Interviewer: The target is a DUF2187 domain-containing protein from Lapidilactobacillus, possibly just one domain of it: MAEEVETPQNSEFSVGEKISVRKSQEVPLSFKGTITKLYENSALVSIDTFEDKYDEVAADLQNKTVVGFKHIRPVKKD

The starting design, our first reference, is a 73-residue minibinder: SNEEERRAERVLDKYAPLVIAELKRRGAGKYSLIEIYDVVNQAKKIVAKLFPGVDTDDLWFDLYAKVMALLRQ

The two are predicted to dock like this:
């Protein structure tokens, strides 16, 4: 079992998985999305839902972006 | 085409270090996401012109991911 570390490995995620990303220095919006491709240390994610104030940012990114695994959280029910 | 995709991957491997070198020539080794995006967008146009039969959207994001890994950001 992989230990709980700050930087999850790509084997802990799957294409099609719903995820959440918080706005940070690297990521210009908070959003919920879906993993569409996995890289060694990052994922390509679709930008599915976000607050209206991010409409232009999401459009500039063409509704998808590459995000390092450290910024990705699984979407949990509670 | 299988061979076309392999050539595109090899091109990405060759050009990612060049993108990094250009970014480093311009600054102190830390760049905003916007600056990285701008340089990678320019490379996307070059790659798209070299491989017109390949879906360049995937190559663009592959290049972005490789550049981010090489910059360690």
């Amino acid at each position: 079992m992989a230990e709980e570390v700050e930087t999850p490995q790509n084997s802990e995620f799957s294409v099609g998985e719903k995820i959440s990303v918080r706005k940070s220095q690297e990521v210009p919006l908070s959003f919920k999305g879906t993993i569409t491709k996995l890289y060694e240390n990052s994922a390509l994610v679709s930008i599915d839902t976000f607050e209206d104030k991010y409409d232009e940012v999401a459009a500039d990114l063409q509704n998808k972006t590459v995000v390092g695994f450290k910024h990705i959280r699984p979407v949990k029910k509670d | 085409s299988n061979e076309e995709e392999r050539r595109a991957e090899r091109v990405l491997d060759k050009y990612a270090p060049l993108v990094i070198a250009e970014l480093k020539r311009r600054g102190a080794g830390k760049y905003s996401l916007i600056e990285i995006y701008d340089v990678v967008n320019q490379a996307k146009k070059i790659v798209a012109k070299l491989f017109p039969g390949v879906d360049t959207d995937d190559l663009w994001f592959d290049l972005y991911a490789k550049v981010m890994a090489l910059l360690r950001q």

Where do they meet?

Designer: Binder helix 2 lies against target V27 and P28, in a loop, and L61, in a helix. Binder helix 3 covers target strand residues K37, L44, K64 and V66, plus loop residue Y39. All structures and binding effects here come from computed models of the complex, not from measurements.

Interviewer: Does Y37I with K44Y and Q73Y give the binder a gain in affinity?

Designer: No, predicted affinity falls. In the reference, binder Y37 rests on target L61, binder K44 has no steady partner, and binder Q73 grazes target E26. The mutant cannot be placed reliably, and no single substitution can be blamed.

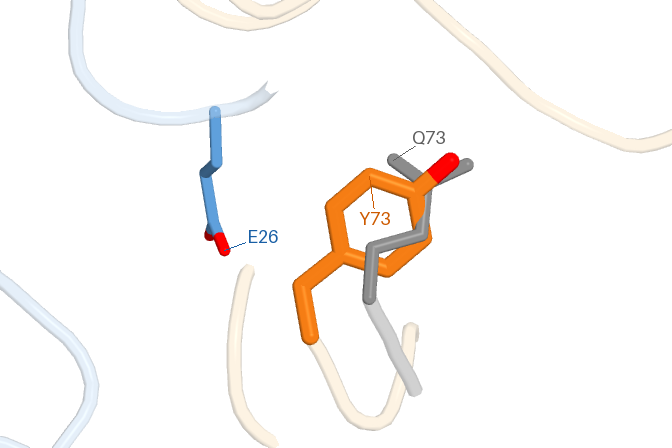
Q73Y near target E26, overlaid on the earlier pose, with the old side chain gray, the new one orange and the target blue. Only one of the repeated predictions is pictured each time, with dashes for its possible hydrogen bonds; the text follows the consensus of the predictions, so the two can differ.

Interviewer: What's the likely effect of Y64M?

Designer: Likely a large gain in binding, so this mutant becomes the reference. Both side chains pack against target V66 from helix 3, so the contacts alone don't explain it. Flexible methionine may fit around the valine better than a rigid ring does.

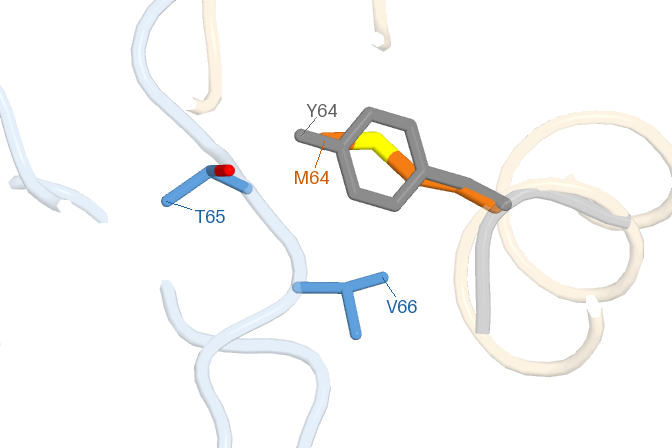
Y64M beside target T65 and V66.

Interviewer: Would L33R be a step backward for this binder?

Designer: Yes, modelled binding worsens sharply. This helix 2 leucine nestles against target V27, P28 and T65, while its backbone hydrogen-bonds to that of target E26. Arginine leaves no dependable pose, probably because a long, charged side chain suits this largely nonpolar patch poorly.

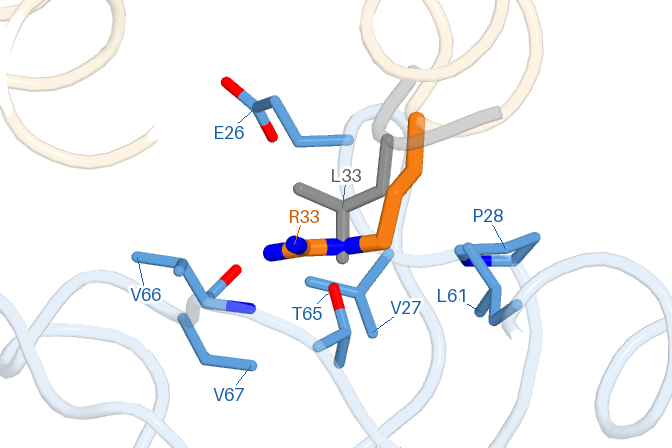
L33R overlaid on the earlier pose, with target V27, P28 and T65.

Interviewer: Does the Y31Q, I34P, F61D mutant bind less or more avidly than the reference?

Designer: Far less avidly, by prediction, and its placement is uncertain. Binder Y31 only brushes the target, but binder I34 meets target P28, D60 and L61, and binder F61 covers target L44, K64 and V66. Proline could distort helix 2, and aspartate could bury a charge.

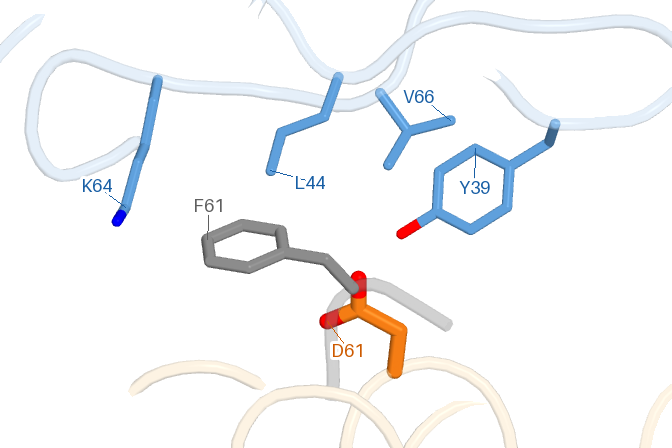
F61D overlaid on the earlier pose, with target L44, K64 and V66.

Interviewer: How does D62F stack up against the reference?

Designer: Far behind it in predicted binding. This helix 3 aspartate forms a salt bridge with target K37 and hydrogen bonds with target Y39. Phenylalanine offers neither charge nor side-chain hydrogen bonding, which may be why no convincing complex emerges.

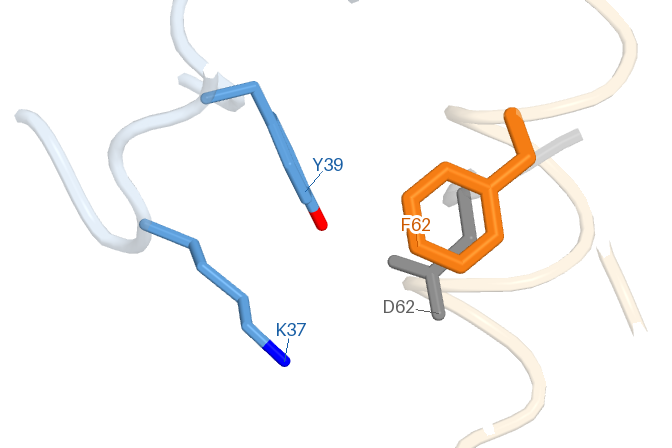
D62F beside target K37 and Y39.

Interviewer: Should I expect D62W to boost binding?

Designer: No, expect a steep decline, again without a reliable pose. Tryptophan cannot replace the salt bridge to target K37 either. Although target Y39 is aromatic, this spot seems to prefer a small acid to another ring.

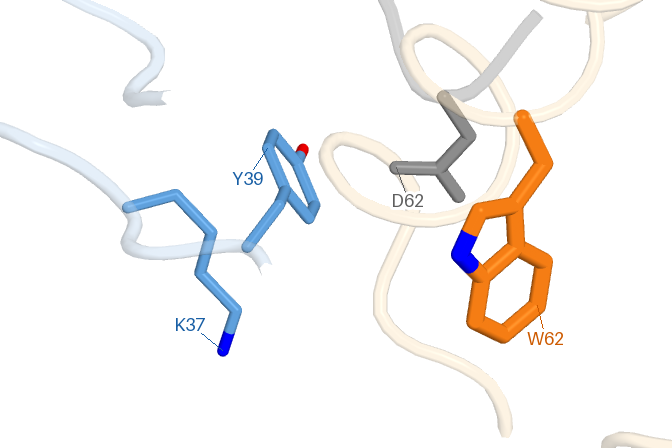
D62W beside target K37 and Y39.

Interviewer: Is I34T with Y37E and M68R a gain-of-affinity combination?

Designer: No, computed affinity drops greatly, and the pose is unresolved. Binder I34 and Y37 both touch target L61, the tyrosine also hydrogen-bonds to target Q62, and binder M68 lies on target V66 and V67. Making all three more polar plausibly weakens the packing of both helices on the target.

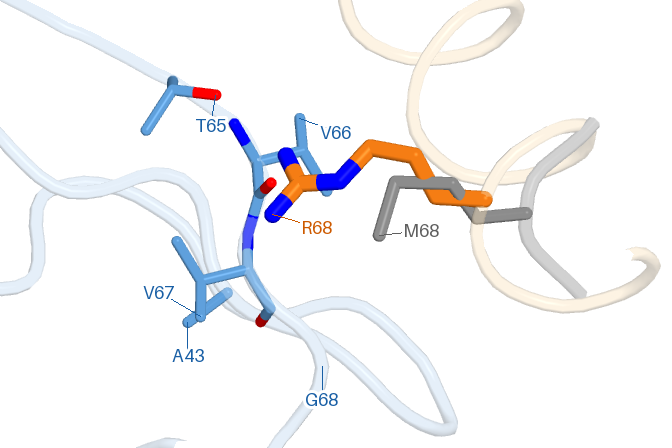
M68R overlaid on the earlier pose, with target V66, V67 and G68.

Interviewer: What's the likely effect of I34E alone?

Designer: Likely a heavy loss in binding, with no trustworthy placement. Isoleucine supplies a nonpolar surface for target P28 and L61. Glutamate would bring a charge there, and target D60 may repel it.

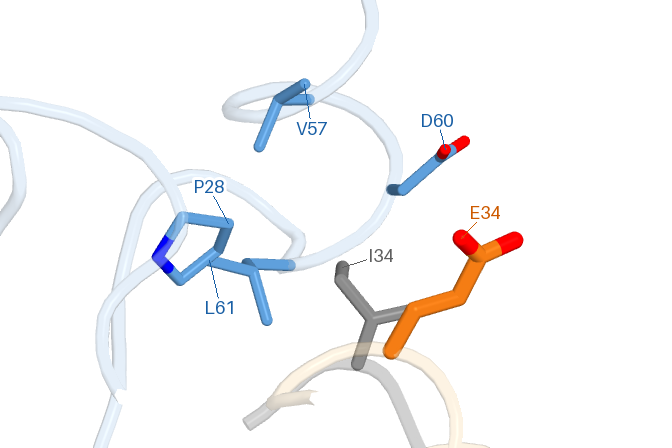
I34E overlaid on the earlier pose, with target P28, D60 and L61.

Interviewer: Would D58M be a step backward?

Designer: No, the prediction is more like standing still, so the reference keeps aspartate. That helix 3 residue only skims target K37 and Y39, whereas methionine packs against target K37 and L44. The added contact brings no evident benefit.

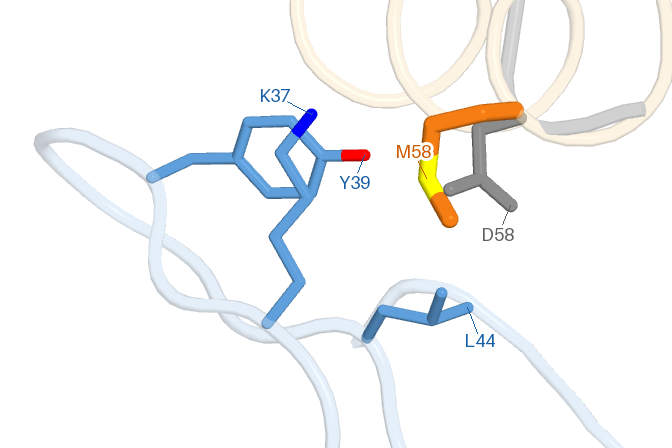
D58M beside target K37, Y39 and L44.

Interviewer: Does L33T bind less or more avidly than the reference?

Designer: Less avidly, in the model. Threonine keeps the backbone hydrogen bond to target E26 and adds another from its side chain, but loses leucine's packing against target V27, P28 and T65. The extra bond apparently cannot repay that loss.

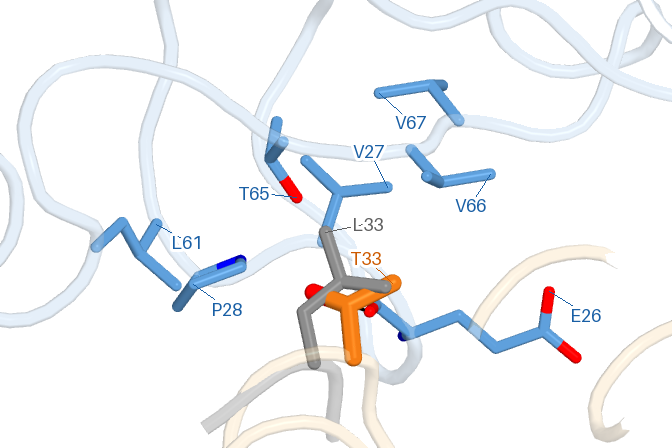
L33T beside target E26, V27, P28 and T65.

Interviewer: How does L33E with Y37E and F61D compare with the reference?

Designer: Far behind on computed binding, with no settled pose. Acids replace three side chains that cover target residues including V27, L61 and V66. Stripping water from those charges against nonpolar surfaces is probably costly.

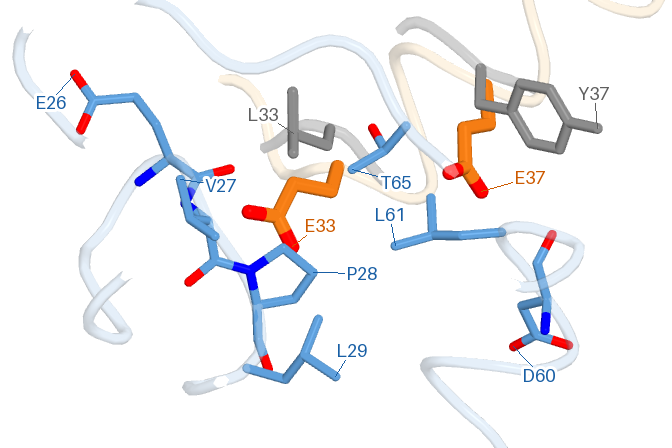
L33E and Y37E overlaid on the earlier pose, with target V27, P28, D60 and L61.

Interviewer: Should I expect a boost from Y37F, D62L and Q73F?

Designer: No, expect a large decline, and an uncertain pose. Binder position 37 loses the hydroxyl that can bond to target Q62, and position 62 loses the charge that pairs with target K37. Binder Q73 hardly reaches the target. The single mutants at 62 suggest that losing aspartate could be enough.

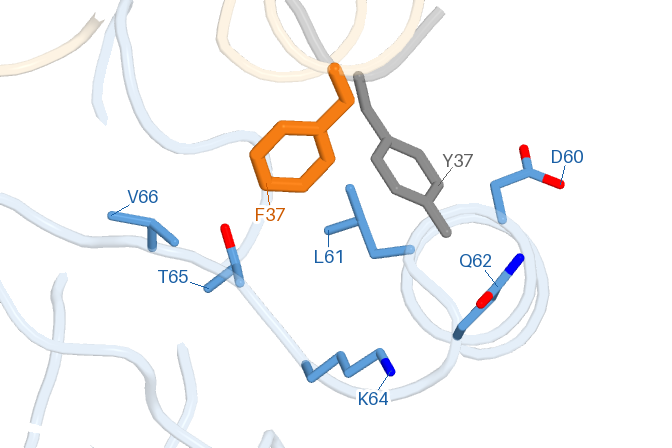
Y37F beside target D60, L61 and Q62.

Interviewer: Is M68R alone a gain-of-affinity substitution?

Designer: No, it greatly reduces predicted affinity. Methionine, late in helix 3, sits against target V66 and V67, whereas the arginine mutant has no clear binding position. Valine side chains offer nothing to balance a charge, which may explain the loss.

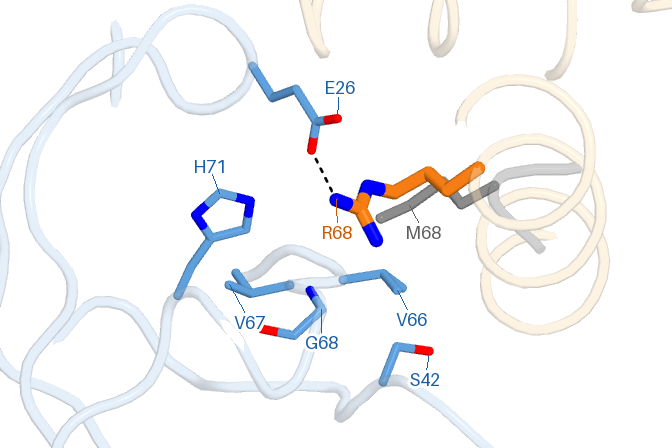
M68R beside target V66, V67 and G68.

Interviewer: What's the likely effect of K30Y, F61W and A65W together?

Designer: Likely a major loss in binding, with the pose in doubt. Binder K30, in a loop, gives up its salt bridge to target E26. The tryptophans may also crowd helix 3, where binder F61 meets the target's strands and little A65 abuts target Y39.

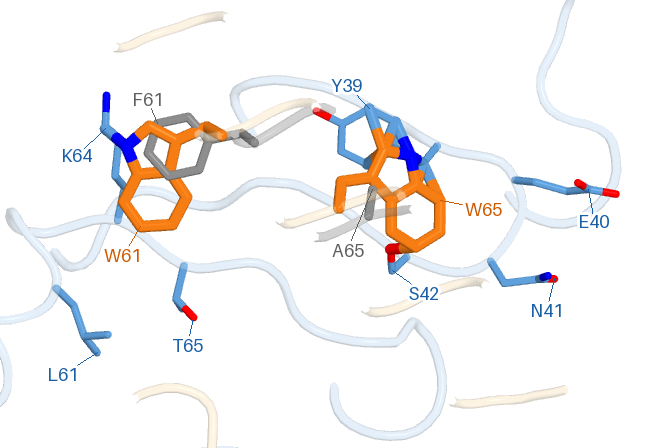
F61W and A65W beside target Y39, S42 and K64.

Interviewer: Would Y37V with A65V and M68T be a step backward?

Designer: Yes, a long one in predicted binding, and no pose is convincing. Shorter side chains at binder 37 and 68 may fall short of target L61 and V66, while valine at 65 adds bulk against target Y39. All three are also beta-branched, which helices tend to disfavor.

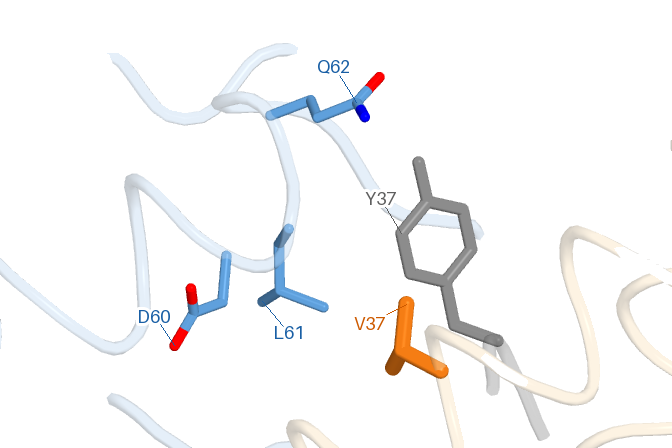
Y37V beside target D60, L61 and Q62.

Interviewer: Does the Y31R, F61E, A65L mutant bind less or more avidly?

Designer: Far less avidly, the models suggest, without a secure placement. Binder Y31 is peripheral, so likelier causes are glutamate facing target L44 and V66, or leucine crowding target Y39. Their effects cannot be separated here.

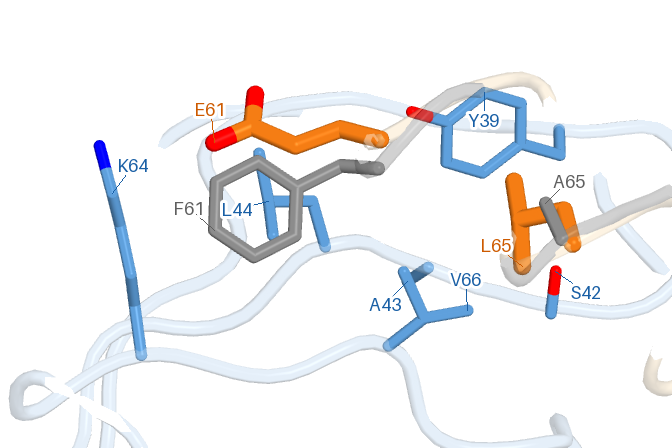
F61E and A65L overlaid on the earlier pose, with target Y39, L44 and V66.

Interviewer: How does F61A stack up against the reference?

Designer: Far behind it in modelled binding. Alanine still touches target L44 and makes a backbone hydrogen bond with target Y39, but the ring's packing against target K64 and V66 is gone. Other contacts shift: binder D57 gains a salt bridge to target K64, while binder M68 leaves target V67. The rearrangement apparently cannot make up for the ring.

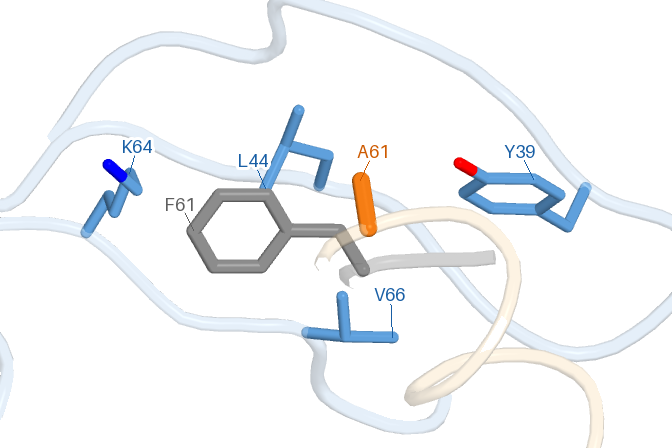
F61A beside target Y39, L44, K64 and V66.

Interviewer: Should I expect L33A, D58Q and M68A to boost binding?

Designer: No, expect a severe decline, with no credible pose. The alanines trim away side chains that reach target V27, P28, V66 and V67. That seems likelier to matter than the change at binder 58, which makes little contact and tolerates methionine.

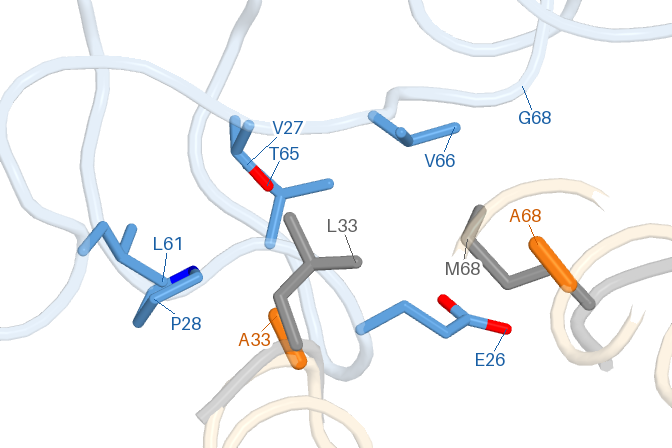
L33A and M68A overlaid on the earlier pose, with target V27, P28 and V66.

Interviewer: Is Y37Q with D57E and W60E a gain-of-affinity combination?

Designer: Yes, predicted affinity improves, and this becomes the reference. Binder Q37 still touches target L61 and trades tyrosine's hydrogen bond to target Q62 for one to the backbone of target D60. In helix 3, binder D57 and W60 have no steady partners, whereas E57 forms a salt bridge with target K64 and E60 hydrogen-bonds to target Q62. Binder F61 also gains a backbone hydrogen bond with target Y39. These polar links may explain the gain, but the credit belongs to the set.

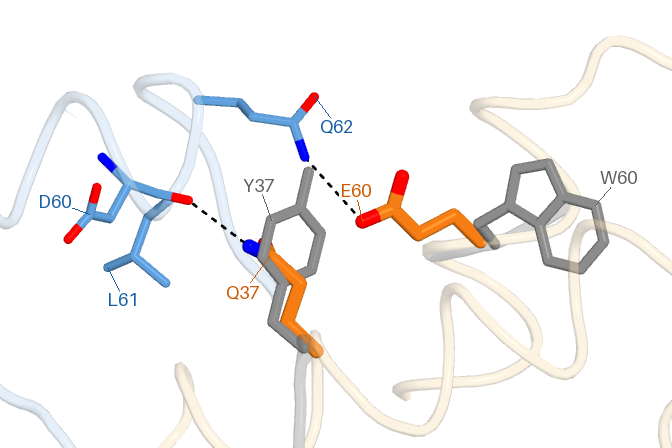
Y37Q and W60E beside target D60, L61 and Q62.

Interviewer: Which design is best overall?

Designer: The one carrying Y37Q, D57E, W60E and Y64M, which has a confidently modelled interface and is predicted to bind far better than the start: SNEEERRAERVLDKYAPLVIAELKRRGAGKYSLIEIQDVVNQAKKIVAKLFPGVDTEDLEFDLMAKVMALLRQ

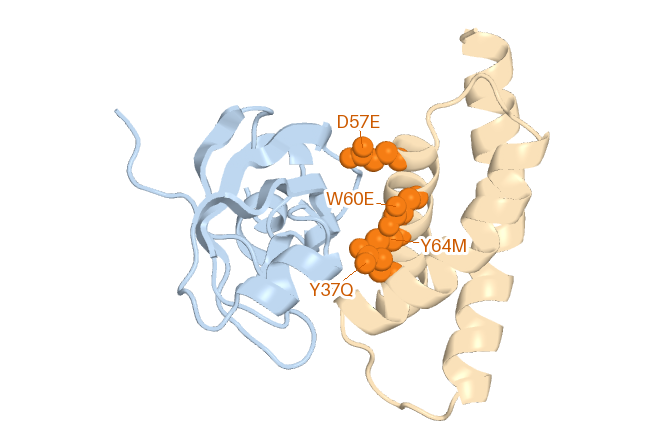
The whole final complex, with the target pale blue, the binder pale orange and side chains that differ from the start as orange spheres.

Interviewer: What does this target want from a binder?

Designer: The predictions favor a nonpolar core. Binder L33 and I34 cover the target's V27, P28 and L61 patch, while the ring of binder F61 and the flexible M64 and M68 gather around target V66. Binder 65 probably does best small, though larger residues appear there only in combinations.

Around that core they favor matched polar groups: binder D62 for target K37 and Y39 and, as a set, binder Q37, E57 and E60 for target D60, K64 and Q62. They disfavor charges at binder 33, 34 and 68, smaller side chains at 33 and 61, and bulky nonpolar ones at 62.